User: A helical surface on an enterococcal AcrR family transcriptional regulator mixes aromatic rings with charged and amide side chains. How can a nanobody cover the greasy parts while satisfying their polar neighbours?

The target is: MVRTKKIYREHLLHGAYQLVVNDGFKHFHARNVAKQIQCSTQPIYREFENLKEFKDSLCVFIIQKVENFFKKHPIDDLDALSHTIAAYSKKYPKEFQRFFIEDNQCSEYLENYIRNHFEKVMKDSDYADMPQEKKDSTFKLFWYYTIGRLTLQTNQDMPQENCEHLLVSSK

The starting nanobody is: QVQLVESGGGLVRTGGSLRLSCAASGSEVDIFSAKWYRQAPGLQREWIATIRFFGENDYASSVEGRFTGSRENEETVYLYLNNLEPEDTAVYYCEVLLWGESPPYWGQGTQVTVSS

Modelled complex:
Amino acid sequence: MVRTKKIYREHLLHGAYQLVVNDGFKHFHARNVAKQIQCSTQPIYREFENLKEFKDSLCVFIIQKVENFFKKHPIDDLDALSHTIAAYSKKYPKEFQRFFIEDNQCSEYLENYIRNHFEKVMKDSDYADMPQEKKDSTFKLFWYYTIGRLTLQTNQDMPQENCEHLLVSSK
Amino acid sequence: QVQLVESGGGLVRTGGSLRLSCAASGSEVDIFSAKWYRQAPGLQREWIATIRFFGENDYASSVEGRFTGSRENEETVYLYLNNLEPEDTAVYYCEVLLWGESPPYWGQGTQVTVSS
């Protein structure tokens, strides 16, 4: 019984994923998802209370996919985290564009996911005693630098720069 | 262009084991789910296993406990066939649903023959 419900829920989320990757969140409506998976809107509202819940569930669904990629990479410093994000963007360029760059609908979920990795790295580093307010600012700089670099890096055949040196080296 | 390659079939004695492989190749090919089917001579195609990106795999009662599915990576799934019996003789097919794609892809099948 529960397994049957979970299977159907994953089918709806896969259809929503397909729609967003191909067409973007501007087309994310129950009617369009139903068309994508060739069903009526009734199964969608049976599984999800409303469109916001459906969208939130899709964001969680995407984070699970991102985690499956990230868990295969050792992330023991900020450079490793930055390199992992870069590797993800190269392997899944459409996902990266839709969910990390263009989409404000899942941005809080994805930012928090990356922040959790950042916080673990900082806790195990020489910067463990950095005040939380400064860690928060440093994370925002790390995030914007990483996203900006990946968005603008089109004519470079270079390894990534050392993010840790750039962001935390000043005393 | 996506290509699906099945392998691992063959002739094996009763009680033997085989590992079937189903690999997708192409740009941006991540398996969301894979299903294994088999078709014995004169019978209809039978679902035997579903291997998921998340969560537990499902198995038909006829193979549960003997067959185990797993993922090698994002592009490849396996089906381990253990304690094989002559009744398991069939052509085994995989059906692969990729992330962001519909409909699923089918392999050409791989023959498994279990001798007495």
């Amino acid at each position: 019984m529960v397994r049957t419900k979970k299977i159907y829920r994953e089918h709806l989320l896969h259809g929503a994923y397909q729609l967003v990757v191909n067409d973007g969140f501007k087309h994310f409506h129950a009617r369009n998802v139903a068309k994508q998976i060739q069903c009526s809107t009734q199964p969608i509202y049976r599984e999800f209370e409303n469109l916001k819940e459906f969208k939130d569930s899709l964001c969680v669904f995407i984070i699970q996919k991102v985690e499956n990629f990230f868990k295969k990479h050792p992330i023991d410093d900020l450079d490793a985290l930055s390199h992992t994000i870069a590797a993800y963007s190269k392997k899944y360029p459409k996902e990266f564009q839709r969910f990390f760059i263009e989409d404000n609908q899942c941005s809080e979920y994805l930012e928090n996911y990356i922040r959790n990795h950042f916080e673990k790295v900082m806790k195990d580093s020489d910067y463990a005693d950095m005040p939380q307010e400064k860690k928060d600012s440093t994370f925002k700089l790390f995030w914007y630098y990483t996203i900006g670099r990946l968005t603008l890096q089109t004519n470079q055949d270079m390894p990534q720069e050392n993010c840790e040196h750039l962001l935390v080296s000043s005393k | 262009q996506v290509q699906l390659v099945e392998s691992g079939g063959g002739l094996v004695r009763t009680g033997g084991s085989l590992r079937l492989s189903c690999a997708a190749s192409g740009s941006e090919v991540d398996i969301f789910s894979a299903k294994w089917y088999r078709q014995a001579p004169g019978l209809q195609r039978e679902w035997i296993a579903t291997i998921r990106f998340f969560g537990e795999n499902d198995y038909a009662s006829s193979v549960e406990g003997r067959f185990t599915g797993s993922r090698e990576n994002e592009e490849t799934v396996y089906l381990y066939l253990n304690n094989l019996e002559p009744e398991d003789t069939a052509v085994y097919y995989c059906e692969v649903l990729l992330w962001g794609e519909s409909p699923p892809y089918w392999g050409q099948g791989t023959q498994v023959t279990v001798s007495s």

Advisor: Comparing each variant with the running best offers clues. Every structure and effect on binding here comes from computation, not experiment. Numbering is sequential along each chain, not an antibody scheme, and substitutions are always in the binder.

User: Phe54, in CDR2, rests against target Phe61 and Gln64. With methionine in its place, do we lose affinity?

Advisor: No, a gain is predicted, and this becomes the running best. Met54 keeps both contacts, reaches target Val60 and forms a backbone hydrogen bond to target Glu10, as does binder Phe53. A flexible hydrophobic chain may let the loop settle better.

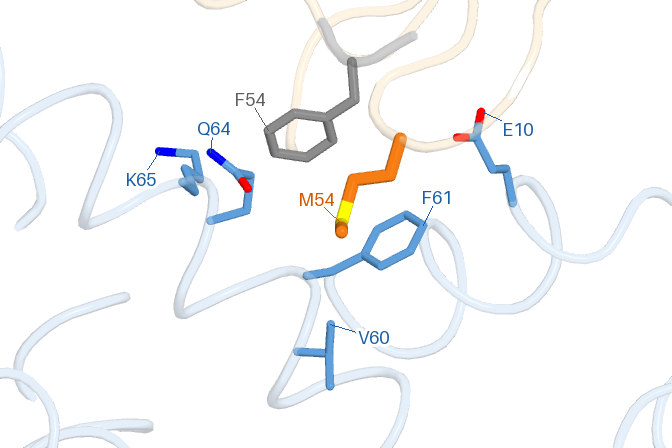
Methionine (orange) in place of Phe54 (gray), with target Glu10, Val60, Phe61 and Gln64 in blue. Only one of the repeated predictions is pictured each time, with dashes for its possible hydrogen bonds; a bond that most other predictions lack is treated as absent in the text.

User: Met54 has those contacts, while Ser102 in CDR3 only grazes target Gln18. Might glutamine in place of Met54, with asparagine in place of Ser102, bind more poorly?

Advisor: Yes, poorer binding is expected. Gln54 hydrogen-bonds to target Gln64 and Asn102 to target Gln18, but the Val60 contact goes. The new bonds may not repay the cost of taking polar groups out of water.

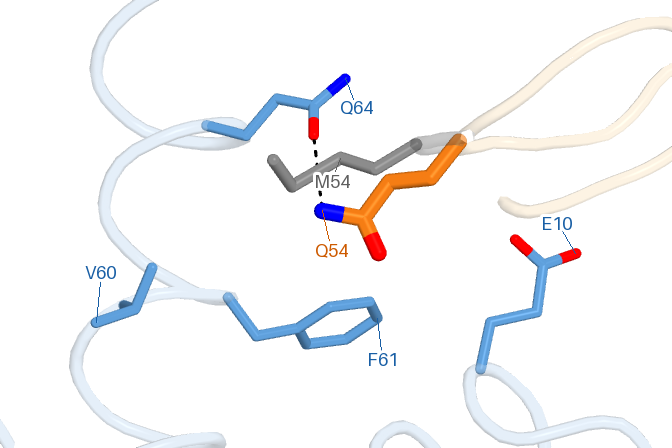
Glutamine in place of Met54, beside target Glu10, Val60, Phe61 and Gln64.

User: Does asparagine in place of Ser102 alone, at that glancing contact with target Gln18, favour or disfavour binding?

Advisor: It does neither in the prediction, despite its hydrogen bond to Gln18, so serine stays. That points to Gln54 as the previous variant's liability, and suggests position 54 prefers a nonpolar chain.

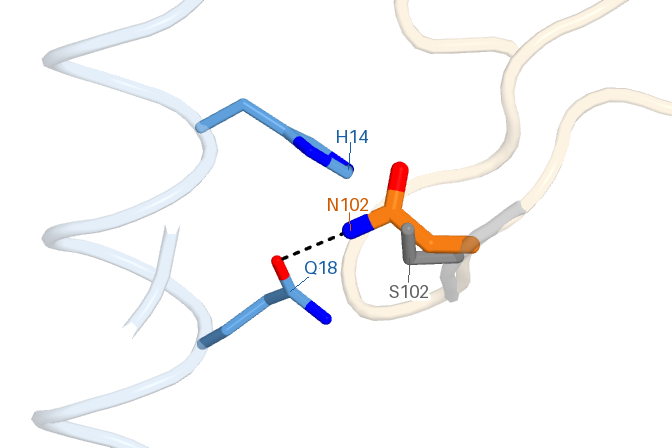
Asparagine in place of Ser102, near target His14 and Gln18.

User: Arg52 lies against target Glu10, Trp99 against target Tyr17, Phe61 and Lys65, and the Gly100 backbone bonds to target His14. Do we lose affinity with serine in place of Arg52, phenylalanine in place of Trp99 and leucine in place of Gly100?

Advisor: No, predicted affinity rises, and all three carry forward. Ser52 hardly reaches Glu10. Phe99 keeps the tryptophan's partners and makes backbone hydrogen bonds to target His14 and Gln18, while Leu100 covers target Tyr17 and Val21. Binder Glu101 and Ser102 gain hydrogen bonds too. CDR3 may sit better, but no single substitution can take the credit.

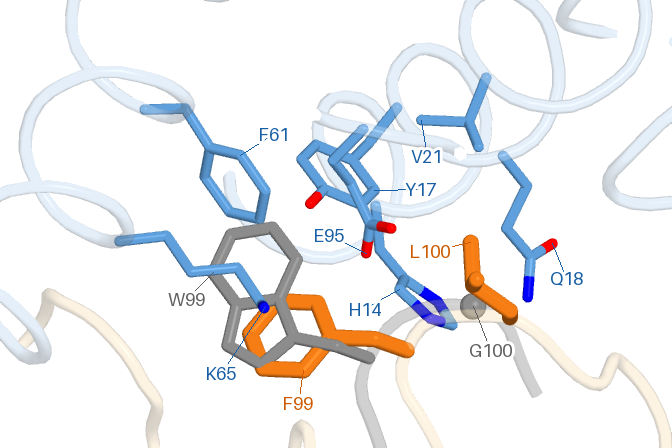
Phenylalanine in place of Trp99 and leucine in place of Gly100, with target His14, Tyr17, Val21 and Phe61.

User: Phe32, in CDR1, nestles against target Glu10, His14 and Phe61. Might glycine in its place weaken binding?

Advisor: Yes, weaker binding is expected. Glycine only brushes Glu10 and His14 and loses Phe61, probably leaving a gap where the ring fits.

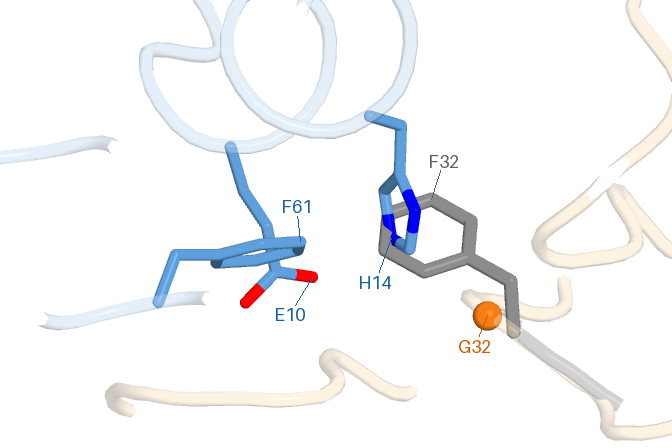
Glycine in place of Phe32, facing target Glu10, His14 and Phe61.

User: Leu100 covers target Tyr17 and Val21. Comment on whether aspartate in its place favours binding.

Advisor: Modelled binding is about the same, so leucine stays. Asp100 gives up that packing but bonds through its backbone to target Gln18, and binder Glu101 switches to target Asn22 and Gln36. Polar contacts seem able to compensate here.

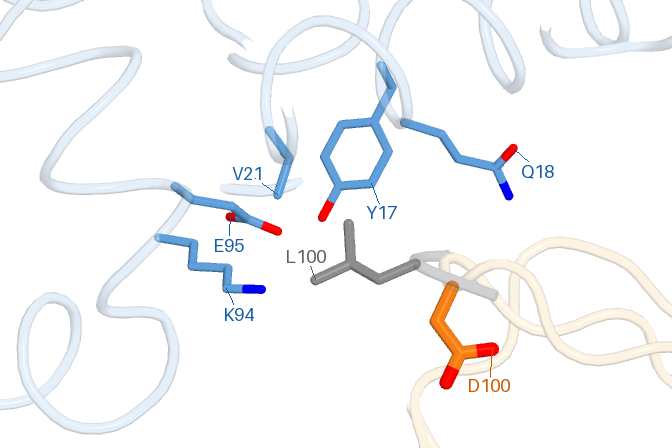
Aspartate in place of Leu100, near target Tyr17, Gln18 and Val21.

User: Phe99 sits among target Tyr17, Phe61 and Lys65. If we put leucine in its place, do we lose affinity?

Advisor: Yes, computed affinity falls. Leucine keeps the same partners and backbone bonds, though contacts shift elsewhere and binder Glu74 loses its salt bridge to target Lys72. A flat ring may fill this aromatic niche better than a branched chain.

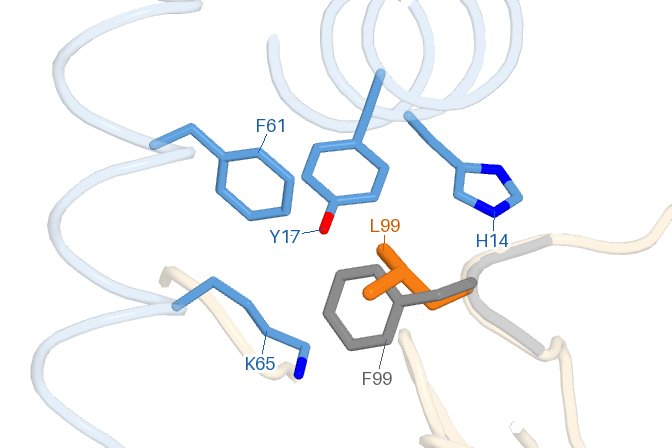
Leucine in place of Phe99, among target His14, Tyr17, Phe61 and Lys65.

User: Asp30 forms a salt bridge with target Lys65 but lies near the like charge of target Glu95. Might glutamine in place of Asp30 bind more poorly?

Advisor: Yes, that is the prediction. Gln30 hydrogen-bonds to both and leans on target Tyr92, but the salt bridge goes, as does the one from binder Glu74. Pairing with Lys65 appears to be worth more than relieving the repulsion.

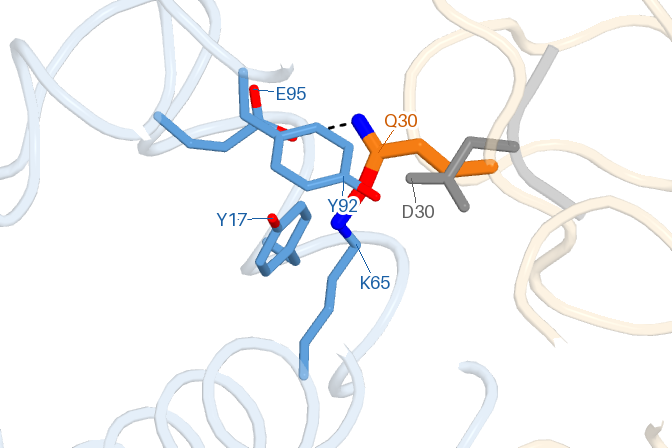
Glutamine in place of Asp30, with target Lys65, Tyr92 and Glu95.

User: Leu97 touches target His14, and Leu100 target Tyr17 and Val21. Does tyrosine in place of Leu97, with methionine in place of Leu100, favour or disfavour binding?

Advisor: Neither, as modelled, and the running best stands. Tyr97 finds no lasting contact, while Met100 keeps the leucine's partners and adds target Gln18. Gains and losses may cancel.

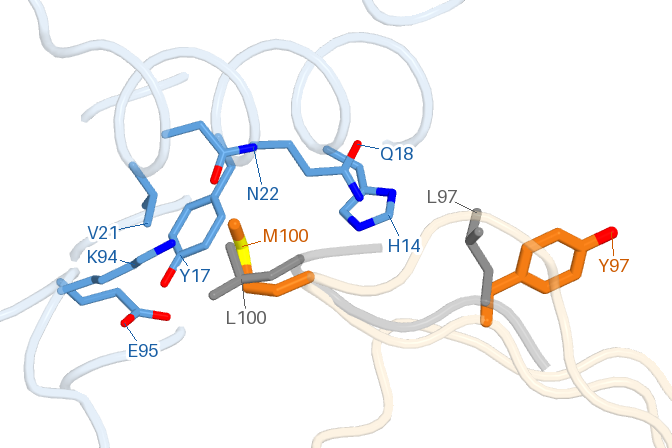
Tyrosine in place of Leu97 and methionine in place of Leu100, near target His14, Tyr17, Gln18 and Val21.

User: The Glu101 backbone bonds to target Gln18, and Ser102 now bonds to target Gln36. Does lysine in place of Glu101, with asparagine in place of Ser102, cost affinity?

Advisor: No, predicted affinity improves, and the pair joins the running best. Lys101 only skims Gln18, while Asn102 hydrogen-bonds to it. Asparagine alone is neutral in the earlier setting, so the charge reversal or the combination may matter; the contacts do not settle it.

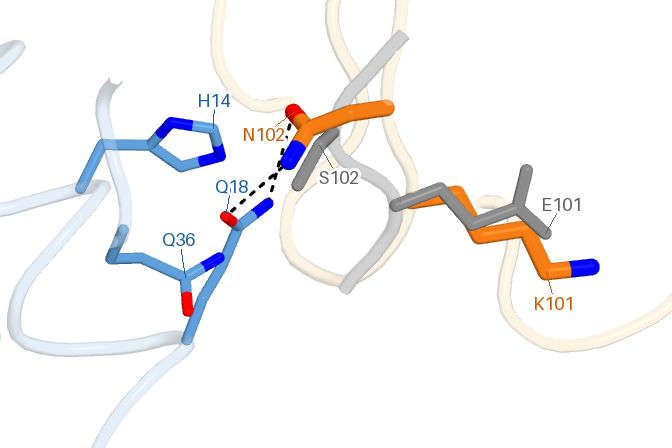
Lysine in place of Glu101 and asparagine in place of Ser102, with target His14, Gln18 and Gln36.

User: The Leu98 backbone bonds to target His14, Phe99 occupies its aromatic niche, and Asn102 bonds to target Gln18. Might binding suffer with isoleucine in place of Leu98, tyrosine in place of Phe99 and phenylalanine in place of Asn102?

Advisor: Yes, far poorer binding is expected. The nanobody cannot be placed reliably on the target, so its new contacts are unknown. Added bulk and branching might disturb CDR3, but the blame cannot be divided.

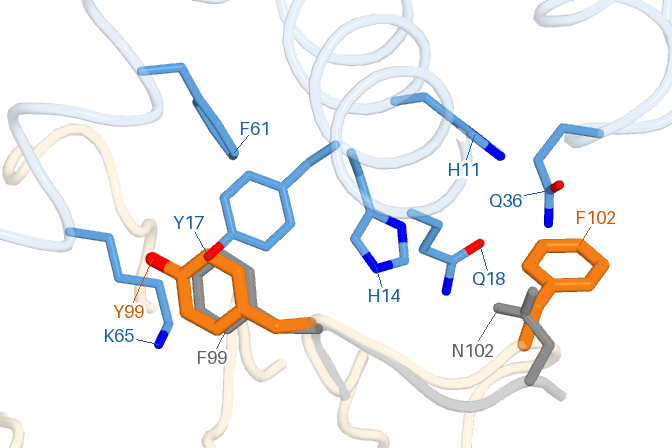
Tyrosine in place of Phe99 and phenylalanine in place of Asn102, with target His14, Tyr17, Gln18 and Phe61.

User: Phe32 meets target Glu10, His11, His14 and Phe61, Ser52 grazes Glu10, and Phe99 also presses on Phe61. Comment on leucine in place of Phe32, alanine in place of Ser52 and glycine in place of Phe99.

Advisor: Together they strongly disfavour predicted binding, and no trustworthy arrangement emerges. Removing both rings plausibly hollows out the interface, consistent with the losses on replacing either alone.

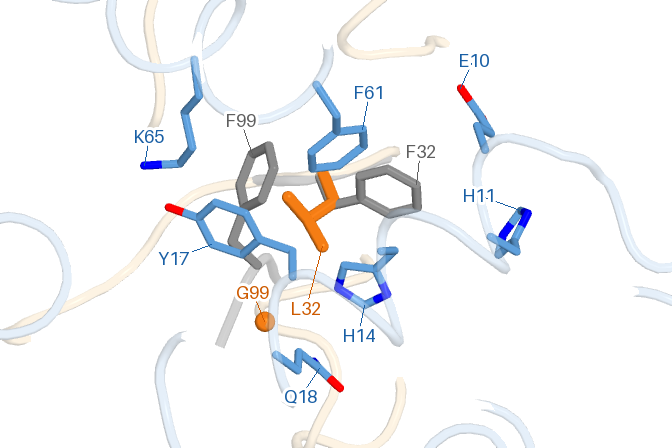
Leucine in place of Phe32 and glycine in place of Phe99, overlaid on the earlier design's pose by target His14, Tyr17 and Phe61.

User: Leu97 rests on target His14. With asparagine in its place, do we lose affinity?

Advisor: Yes, modelled affinity drops. Asn97 has no stable partner on the target. Tyrosine also loses this contact, without a net penalty alongside Met100, so the lost contact may not be the whole explanation; hydrophobic bulk here might support the loop.

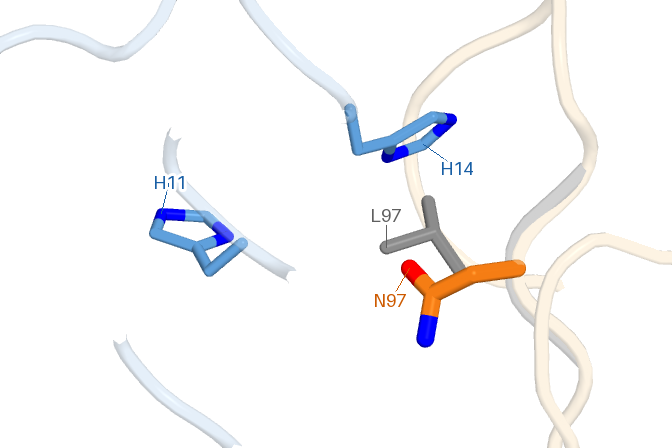
Asparagine in place of Leu97, near target His11 and His14.

User: Ser52 skims target Glu10, Phe99 lies against target Tyr17, Phe61 and Lys65, and Asn102 bonds to target Gln18. Might threonine in place of Ser52, leucine in place of Phe99 and arginine in place of Asn102 bind more poorly?

Advisor: Yes, a large loss is expected. All three keep their partners, so those contacts explain little, although binder Met54 slips off target Phe61. Leu99, unfavourable alone, probably contributes.

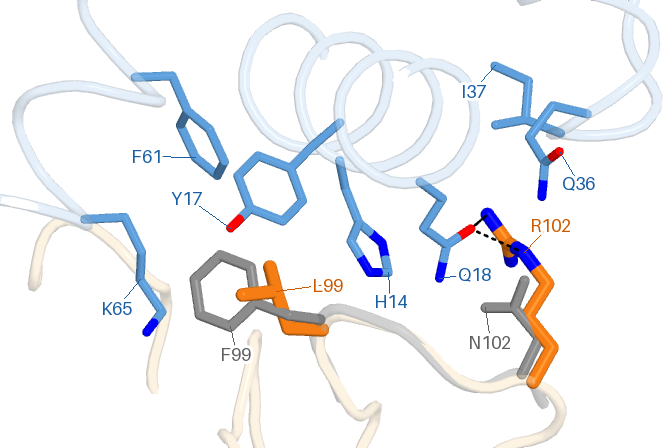
Leucine in place of Phe99 and arginine in place of Asn102, with target Tyr17, Gln18, Gln36 and Phe61.

User: Phe53 lies on target Phe61, Gln64 and Lys65, its backbone bonded to target Glu10, and Asn102 holds target Gln18. Does tyrosine in place of both Phe53 and Asn102 favour or disfavour binding?

Advisor: It disfavours computed binding. Tyr53 keeps Phe61 and hydrogen-bonds to target Asn68 but loses its other partners, while Tyr102 trades its bond for packing against target Gln38. Either exchange could be responsible.

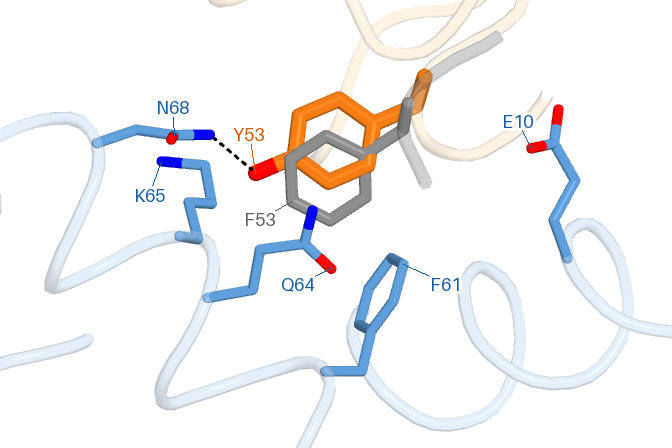
Tyrosine in place of Phe53, beside target Glu10, Phe61, Gln64, Lys65 and Asn68.

User: Asp30 now engages target Lys65 and Tyr92, and Phe32 spans target Glu10, His11, His14 and Phe61. Do we lose affinity with tryptophan in place of Asp30 and glutamine in place of Phe32?

Advisor: Yes, predicted affinity falls sharply, and the complex is too uncertain to read contacts from. Losing a salt bridge and a well-packed ring together is a likely cause.

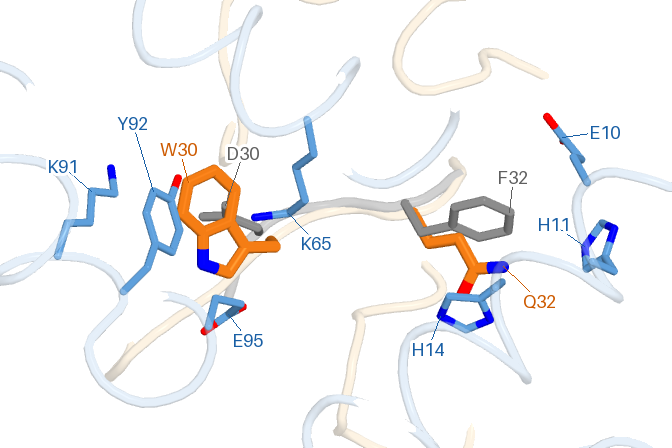
Tryptophan in place of Asp30 and glutamine in place of Phe32, overlaid on the earlier design's pose by target His14, Lys65 and Tyr92.

User: Glu28 pairs with target Lys94, and Phe99 contacts target Tyr17, Phe61 and Lys65. Might isoleucine in place of Glu28, with tryptophan in place of Phe99, weaken binding?

Advisor: Yes, weaker binding is expected. Ile28 makes no persistent contact, while Trp99 keeps the ring's partners and adds packing against target His14. The missing salt bridge, the larger ring or both may be at fault.

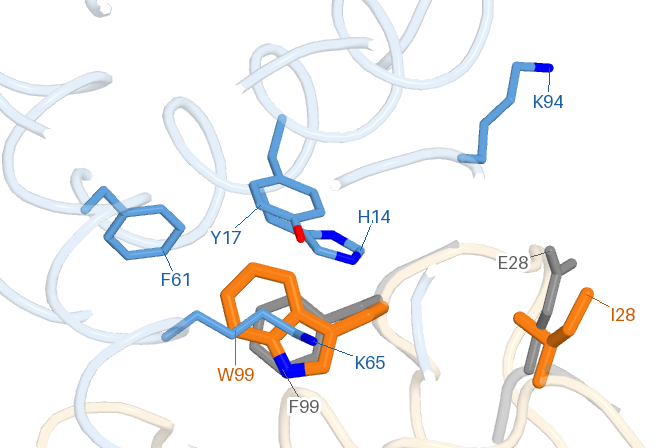
Isoleucine in place of Glu28 and tryptophan in place of Phe99, with target His14, Tyr17, Phe61 and Lys94.

User: With Phe99 in that same niche, comment on whether tyrosine in its place, alone, favours binding.

Advisor: It disfavours binding in the prediction. Tyr99 retains the same contacts, but binder Phe53 leaves target Lys65 and binder Met54 leaves target Phe61. The hydroxyl may be costly to bury, or may nudge its neighbours aside.

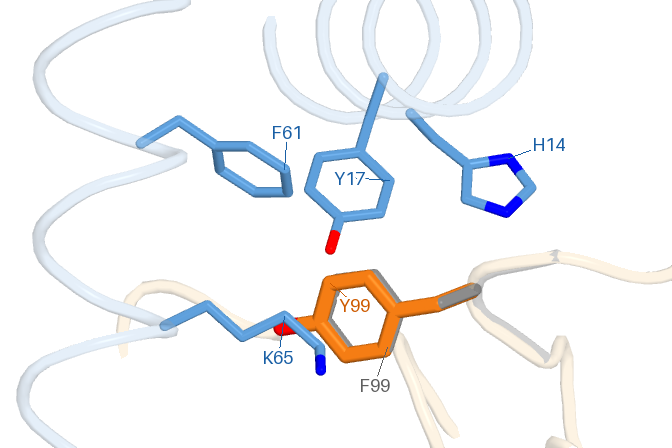
Tyrosine in place of Phe99, among target His14, Tyr17, Phe61 and Lys65.

User: Which design comes out best overall?

Advisor: The one carrying Ser52, Met54, Phe99, Leu100, Lys101 and Asn102. It is predicted to bind far better than the start, with a confidently modelled interface.

Its sequence is: QVQLVESGGGLVRTGGSLRLSCAASGSEVDIFSAKWYRQAPGLQREWIATISFMGENDYASSVEGRFTGSRENEETVYLYLNNLEPEDTAVYYCEVLLFLKNPPYWGQGTQVTVSS

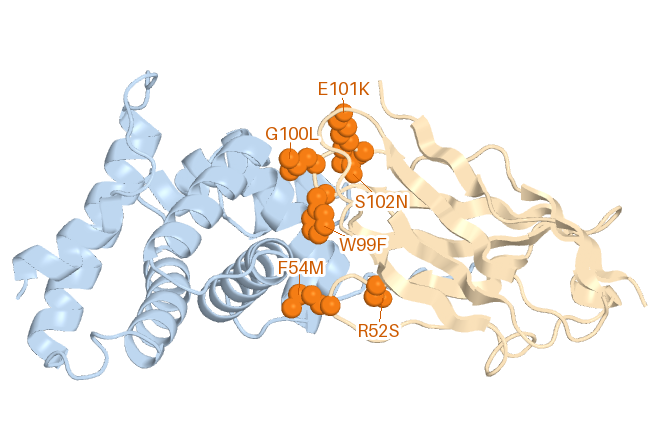
The whole final complex, with the target pale blue, the binder pale orange and side chains that differ from the start as orange spheres.

User: What does this target want from a binder?

Advisor: The predictions favour a hydrophobic cluster around target Phe61, built from binder Phe32, Phe53, Phe99 and a flexible Met54. Around it, the backbone at binder positions 98 and 99 bonds to target His14, and both Asn102 and the Phe99 backbone bond to target Gln18. Binder Asp30, Glu28 and Glu75 pair with target Lys65, Lys94 and Lys91 respectively, though only Asp30 is tested alone. Leucine suits position 97, while position 100 tolerates quite different chemistry.

They argue against removing the ring at 32, putting leucine or tyrosine at 99, neutralising 30, or placing an amide at 54 or 97. On this surface, they generally favour keeping the central packing and charge pairs over trading them for an extra hydrogen bond.